A nanobody against a DUF1659 domain protein

A phenylalanine on a helix was the most distinctive residue of this site, offering a large, flat, nonpolar surface beside a small polar serine. The target was a DUF1659 domain-containing protein from Bacilli, possibly one domain of a longer chain, and the binder was a 124-residue nanobody. All structures and effects on binding described here came from computation, and none was tested at the bench.

Target sequence: MANVDFKEAVVRLTYDAGLTQDGKMIKKAKTYRNVKQTATADQLSELTGILSSFSSFPIIAAEKIETGNIQN

Starting nanobody: QVQLVESGGGLVQTGDSLRLSCAASGRTEYIHALGWFRQAPGKERELVAAISPSSGVTYYADFAKGRFTISRDNAKNMLYLRMSSLKPEDTAVYYCAASVRYRYGDRPVIESYWGQGTQVTVSS

Here is the predicted structure of the unmutated complex.
Amino acid sequence: MANVDFKEAVVRLTYDAGLTQDGKMIKKAKTYRNVKQTATADQLSELTGILSSFSSFPIIAAEKIETGNIQN
Amino acid sequence: QVQLVESGGGLVQTGDSLRLSCAASGRTEYIHALGWFRQAPGKERELVAAISPSSGVTYYADFAKGRFTISRDNAKNMLYLRMSSLKPEDTAVYYCAASVRYRYGDRPVIESYWGQGTQVTVSS
């Protein structure tokens, strides 16, 4: 029987890291691995707040990325 | 407006344990998050662990899970990092960090404060 088994969840935070000399936005992303599969939206929101609070750059996006293994 | 002072670093051998301490003073009532970061020579500073003082929610970097424990004594304004099973690749300057969140009118203000760092050296 085929399955899709949980492999990994990560949180990716994308920041506005300022402008180039010609005024284009520089984006920086940070990925935080080993997020629990069972993490709720409220827990992910709190984690995002904690992690982003250490950056001097304003946050643009916070994403949860989940990967599954396809098993047979 | 928050001062952070780390202590507890030193030279240890592979497999040893070490506890880092961080004393917070000043306007500590606005602290939103506390954390430990580390920076090895020639590398970018990286998160080791973070904790919410209000909720106790923690996060650990992959290399720290199972080996390091972040904890806090709210009454003493102390942050700790207990490190076990130390490896040479853990050699770095370890920084205590605090983020402060408060409201100015309707606008949230976030500021971060950093200690001077404490050296941890793990020999083989």

Residues are numbered sequentially along each chain, without an antibody numbering scheme. In the starting model, target Phe54 lay against the binder's Ala33, Phe37, Ala97 and Ser99, while CDR2 covered target Glu46, Leu47, Ile50 and Leu51. Beyond this helical surface, the binder reached the target's Tyr32 on a strand and its Arg33 and Asn34 in a loop. Every substitution below was made in the binder, and each variant was compared with the working design, the best obtained up to that point.

The first variant, Ser55Asn/Val57Tyr/Ser99Tyr, was predicted to bind far more weakly. In CDR2, Ser55 had hydrogen bonded to target Glu46, and Val57 had rested on Glu46 and Ile50. In CDR3, Ser99 had hydrogen bonded to target Ser53 and touched Phe54. The variant could not be placed reliably on the target. Every new side chain was larger, which suggested crowding, but no single substitution could be blamed.

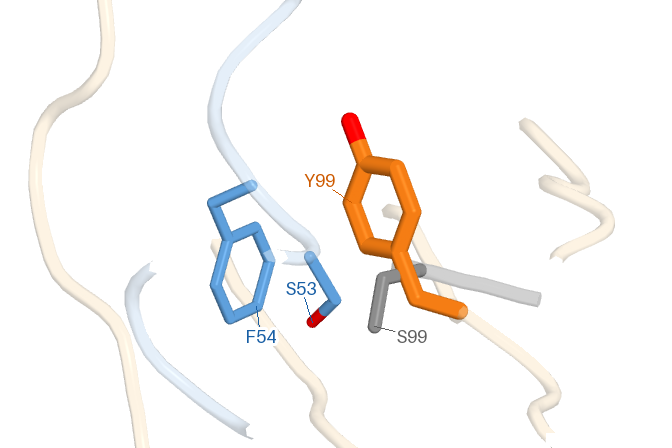
Ser99Tyr beside target Ser53 and Phe54, with the old side chain in gray, the new one in orange and target residues in blue. Throughout, dashed lines are the polar contacts of just the one model drawn; the text follows the consensus of the predictions, so the two can differ.

Tyr59Glu/Ser99Asn was also predicted to bind much more weakly. Tyr59 of CDR2 had bridged the site, packing against target Tyr32, Leu47 and Leu51 and hydrogen bonding to the backbone of Arg33. No dependable complex emerged for the variant. A charged glutamate would poorly suit those nonpolar neighbors, although the change at position 99 could also have been responsible.

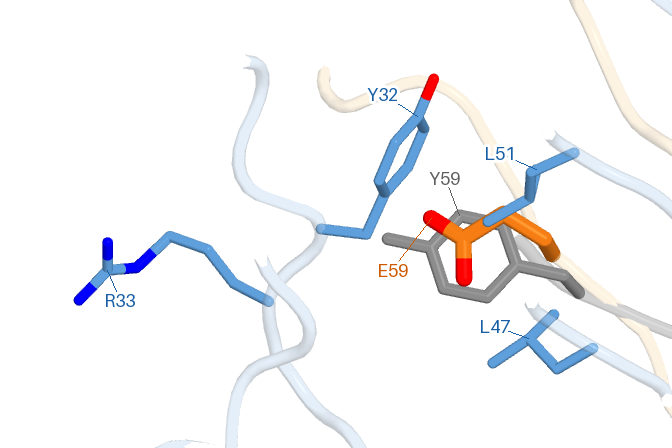
Tyr59Glu with target Tyr32, Arg33, Leu47 and Leu51.

For Ser52Tyr/Ser55His, the prediction was far weaker binding. The original CDR2 serines had sat close to the helix, Ser52 against target Ile50 and Ser55 bonded to Glu46. With rings at both positions, the binding orientation became uncertain, perhaps because the loop could no longer approach so closely.

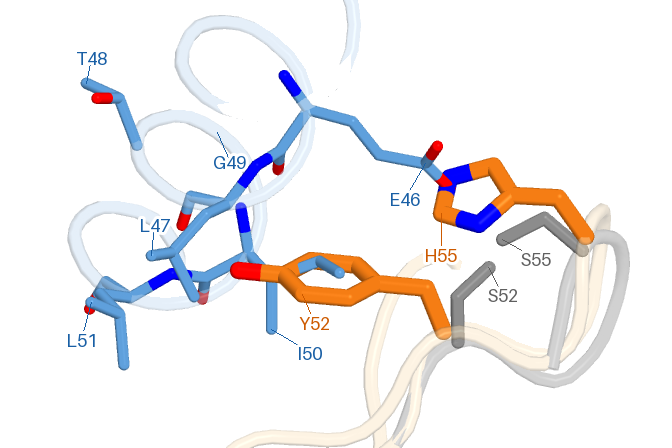
Ser52Tyr/Ser55His, superimposed on the earlier design's pose, with target residues Glu46 through Leu51.

Ser112Thr left predicted binding essentially unchanged. This CDR3 serine had only grazed target Ser53 and Phe54, whereas threonine formed a hydrogen bond to the backbone of Ser53. Such a bond at the edge of an interface may do little more than replace one to water. The substitution was not kept.

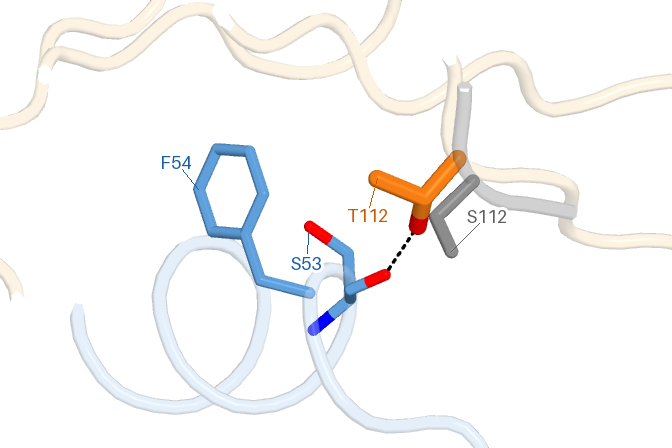
Ser112Thr near target Ser53 and Phe54.

The variant Tyr59Ser/Ser99Pro was predicted to bind far more weakly, and it had no convincing position on the target. Serine was too short to fill the tyrosine's place among target Tyr32, Leu47 and Leu51. Proline lacked the hydroxyl that had bonded to target Ser53, and it would also constrain the CDR3 backbone. Either change might have been damaging.

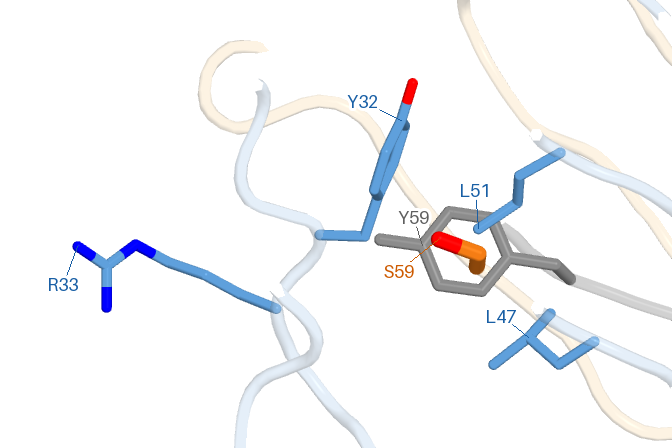
Tyr59Ser with target Tyr32, Arg33, Leu47 and Leu51.

On its own, Ser99Tyr was predicted to bind much more weakly. The serine's snug contact with target Ser53 and Phe54 gave way to a complex too uncertain to interpret, so this substitution was sufficient to reproduce the first variant's outcome. Although aromatic rings often pair well, there was probably no room for one here beside Phe54.

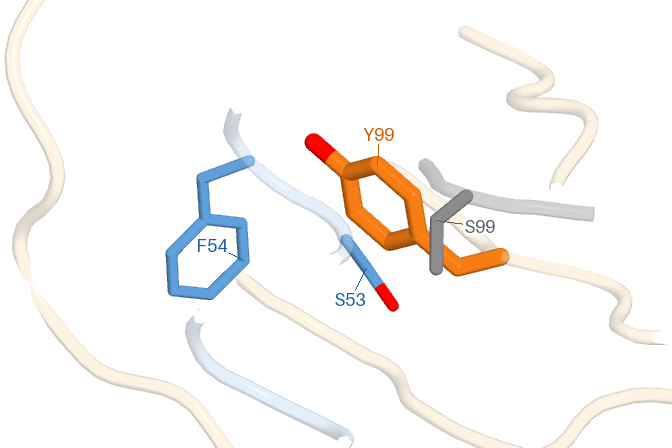
Ser99Tyr next to target Ser53 and Phe54.

Ser99Asn, likewise made alone, gave far weaker predicted binding and no reliable arrangement of the partners. Asparagine can donate and accept hydrogen bonds, but its amide is bulkier and extends farther than a serine hydroxyl. Polarity was evidently not enough, and the space against target Ser53 and Phe54 seemed to demand a particular shape.

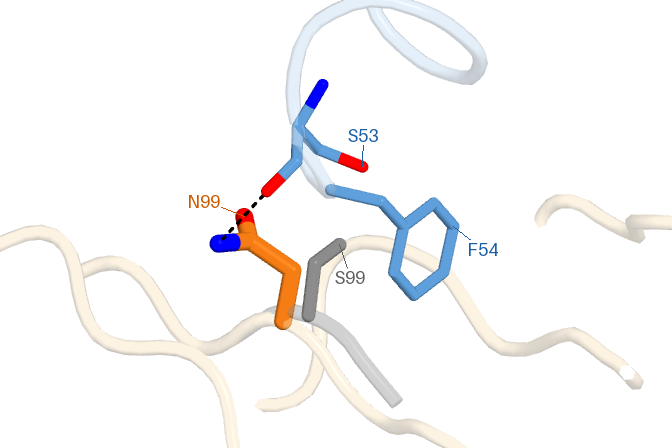
Ser99Asn next to target Ser53 and Phe54.

Val57Ile was predicted to bind more tightly. Valine had packed against target Glu46 and Ile50, while isoleucine kept only the Glu46 contact. Its extra carbon may have fitted better along the nonpolar stem of the glutamate, but the contacts did not explain the gain. This variant became the working design.

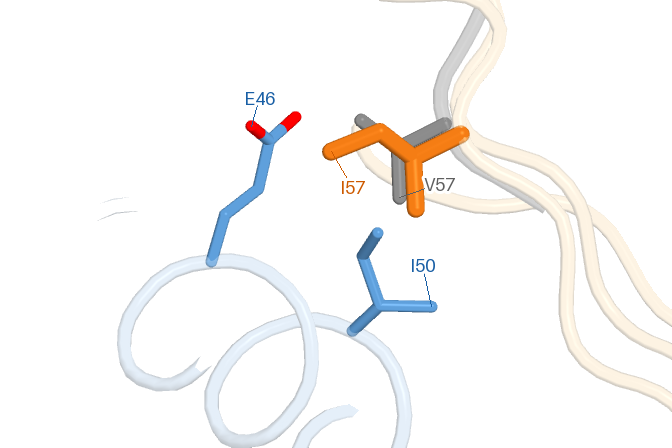
Val57Ile with target Glu46 and Ile50.

With Leu34Tyr/Ser99Asp, the nanobody was predicted to bind far more weakly, and its placement was unresolved. Leu34 of CDR1 had scarcely reached target Phe54, and a tyrosine there might have disturbed the nanobody's own packing. Aspartate exchanged the hydroxyl bonded to target Ser53 for a charge next to the Phe54 ring. These effects could not be separated.

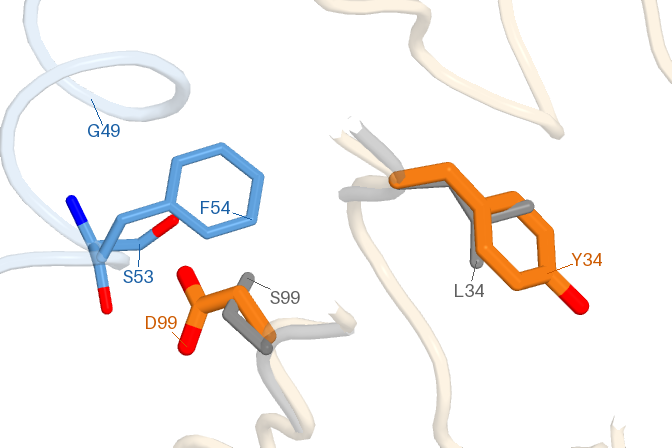
Leu34Tyr/Ser99Asp, superimposed on the earlier design's pose, with target Gly49, Ser53 and Phe54.

Much weaker binding was predicted for Ser55Leu/Ile57Glu/Ser99Thr, which yielded no trustworthy complex. Leucine could not supply the hydrogen bond from position 55 to target Glu46, and glutamate put a like charge where Ile57 had packed on that same residue. Threonine retained a hydroxyl for target Ser53. The CDR2 changes were thus plausible causes, though none of the substitutions was isolated.

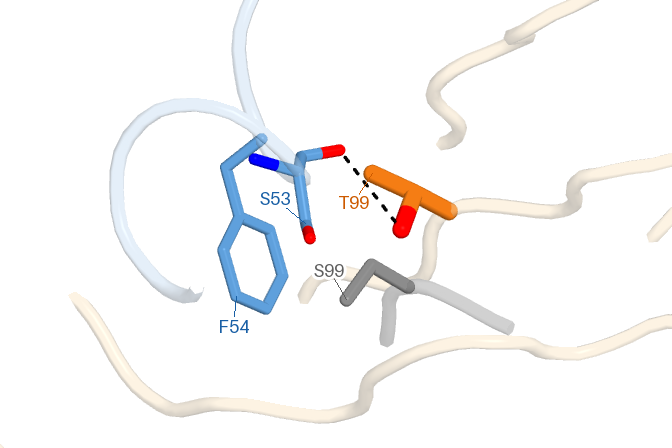
Ser99Thr with target Ser53 and Phe54.

Tyr59Pro/Ser99Asp was predicted to bind far more weakly, this time in a shifted orientation. Proline still touched target Tyr32 and Leu47 but lost Leu51 and the backbone bond to Arg33. Aspartate kept a bond to target Ser53 and contact with Phe54. Binder His32 gained contacts with target Glu46 and Ile50, while binder Ala33, Ser52 and Ser55 parted from target Phe54, Ile50 and Glu46, respectively. Preserving a local hydrogen bond had not preserved the wider fit.

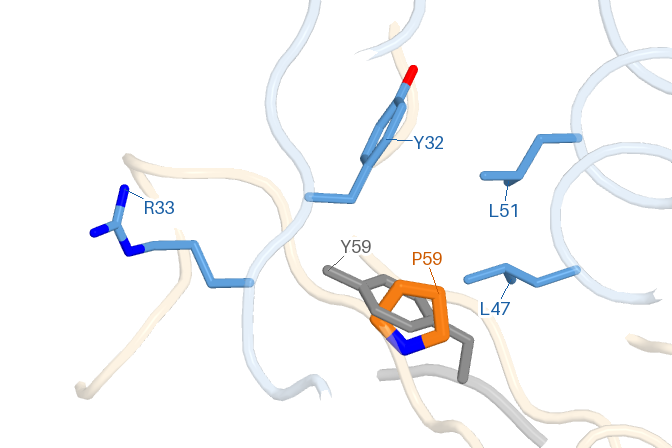
Tyr59Pro with target Tyr32, Arg33, Leu47 and Leu51.

The combination Ile31Leu/His32Tyr/Ser112Leu was predicted to bind more tightly. Position 31 of CDR1 made no lasting target contact before or after. His32 had only brushed the helix, but tyrosine packed on target Gly49 and Ser53, where glycine's lack of a side chain leaves room for a ring. Leu112 now packed on target Phe54, which the serine had hardly reached. Binder Ala50 also met Phe54, while Ser99 lost touch with it. Fuller packing at positions 32 and 112 was a likely explanation, although neither could be credited alone. All three substitutions entered the working design.

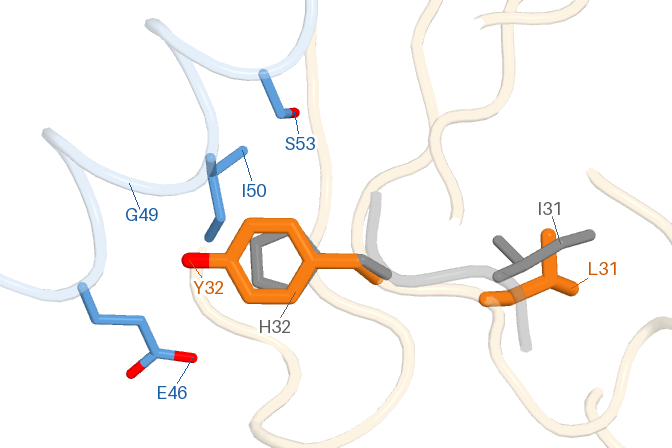
Ile31Leu/His32Tyr with target Glu46, Gly49, Ile50 and Ser53.

Ile110Val made no appreciable difference to predicted binding. The shorter CDR3 side chain still packed on target Ser53, suggesting that the extra carbon of isoleucine contributed little. The working design retained Ile110.

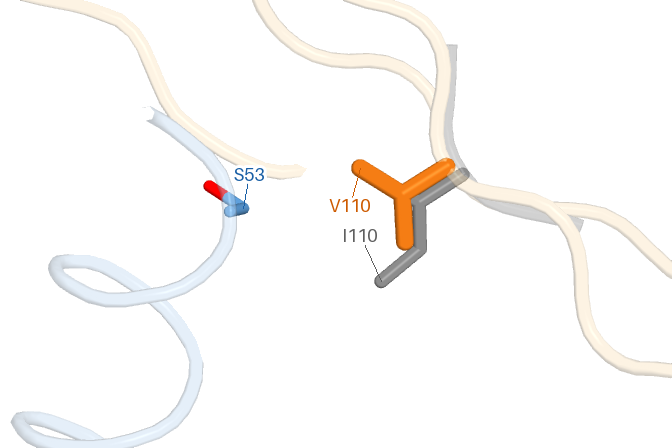
Ile110Val beside target Ser53.

Ile110Leu was predicted to bind about as tightly as the working design and was also set aside. Moving the branch point preserved the contact with target Ser53, so this position appeared tolerant of different aliphatic shapes.

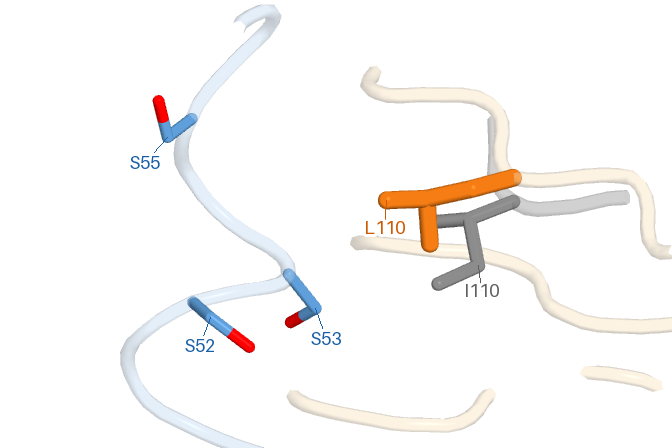
Ile110Leu with target Ser52, Ser53 and Ser55.

The variant carrying Ser52Asn was predicted to bind more weakly. By this stage binder Ser52 both hydrogen bonded to target Glu46 and packed on Ile50, and asparagine did the same. The contacts therefore gave no explanation, though a preference for a small residue would fit this result and the earlier variant containing Ser52Tyr.

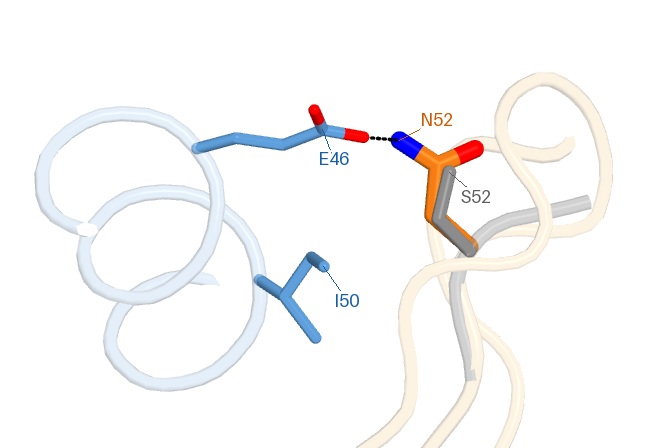
Ser52Asn with target Glu46 and Ile50.

Leu34Asn/Tyr59Gly led to weaker predicted binding. Position 34 remained at the fringe of target Phe54. Glycine gave up the tyrosine's packing and backbone bond, leaving only faint contact with target Arg33 and Leu47. Elsewhere, binder Asp62 lost its bond to target Asn34, and binder Ala50 and Ser99 lost packing on the helix. Binder Tyr32, Ser54 and Ile57 gained contacts with target Ile50, Glu46 and Leu47, respectively. These may have partly offset the missing ring, but the effect of Leu34Asn remained unknown.

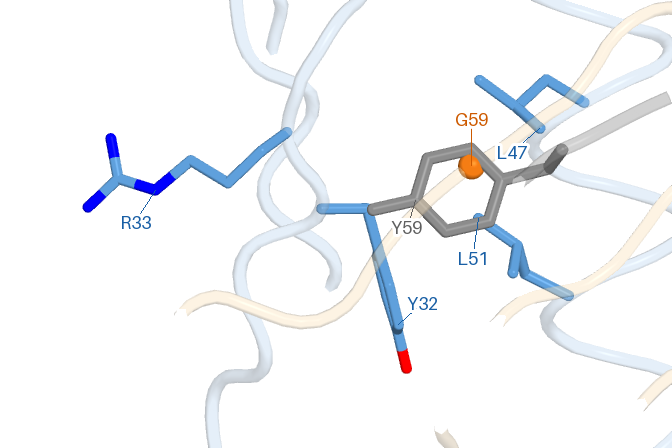
Tyr59Gly with target Tyr32, Arg33, Leu47 and Leu51.

Pro53Trp/Ser99Thr was predicted to bind more tightly and became the working design. Neither proline nor tryptophan at CDR2 position 53 made sustained contact with the target. Threonine kept the hydrogen bond and packing with target Ser53 and restored contact with Phe54, plausibly through its added methyl group. Binder Tyr32 gained packing on target Ile50 and hydrogen bonds to the backbone of Gly49 and Ile50, while binder Ala50 left Phe54. Tryptophan might have acted indirectly by reshaping its loop, so the credit belonged to the pair. The result also suggested that the CDR2 changes had been the problem in Ser55Leu/Ile57Glu/Ser99Thr.

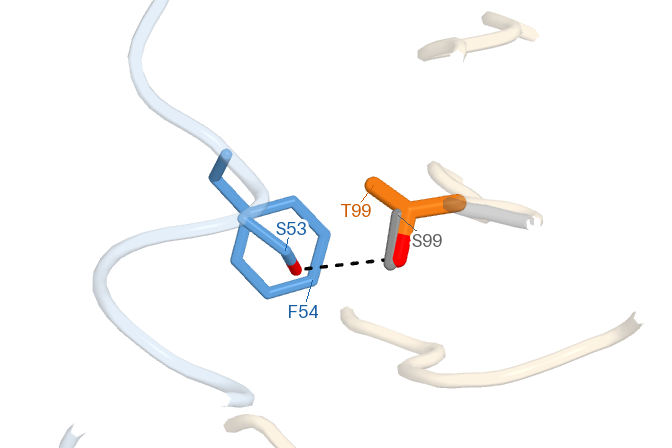
Ser99Thr against target Ser53 and Phe54.

This last variant was the best overall, carrying Ile31Leu/His32Tyr/Pro53Trp/Val57Ile/Ser99Thr/Ser112Leu. It was predicted to bind far more tightly than the starting nanobody, with a confidently modelled interface.

Final nanobody: QVQLVESGGGLVQTGDSLRLSCAASGRTEYLYALGWFRQAPGKERELVAAISWSSGITYYADFAKGRFTISRDNAKNMLYLRMSSLKPEDTAVYYCAATVRYRYGDRPVIELYWGQGTQVTVSS

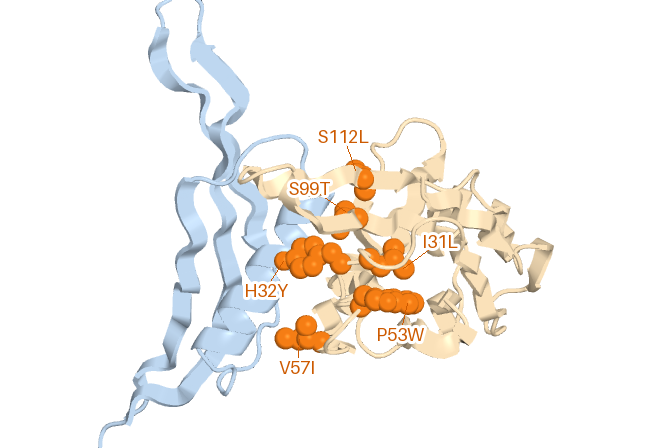
The whole final complex, with the target in pale blue, the binder in pale orange and side chains that differ from the start as orange spheres.

The predictions favored a binder that enclosed target Phe54 with nonpolar groups, supplied by Ala33, Phe37, Ala97, Leu112 and the methyl of Thr99. Position 99 called for a small side chain with a hydroxyl for target Ser53, while isoleucine, valine or leucine served at 110. Along the helix, the best design laid a tyrosine at 32 over target Gly49 and Ile50, offered serines at 52 and 55 to Glu46, and packed an isoleucine at 57 against Gln43 and Glu46. Binder Tyr59 linked the helix to target Tyr32 and Arg33. Beside it, framework Asp62 formed a salt bridge with target Arg33 and a hydrogen bond with Asn34, which binder Lys65 also touched.

The clearest changes to avoid were tyrosine or asparagine at 99 and asparagine at 52, each unfavorable alone. Replacing Tyr59, Ser55 or Leu34, putting aspartate at 99, or placing an acid opposite target Glu46 also accompanied weaker predicted binding, though only in combinations. Overall, the models favored keeping the close-fitting hydroxyl residues small and adding packing around them.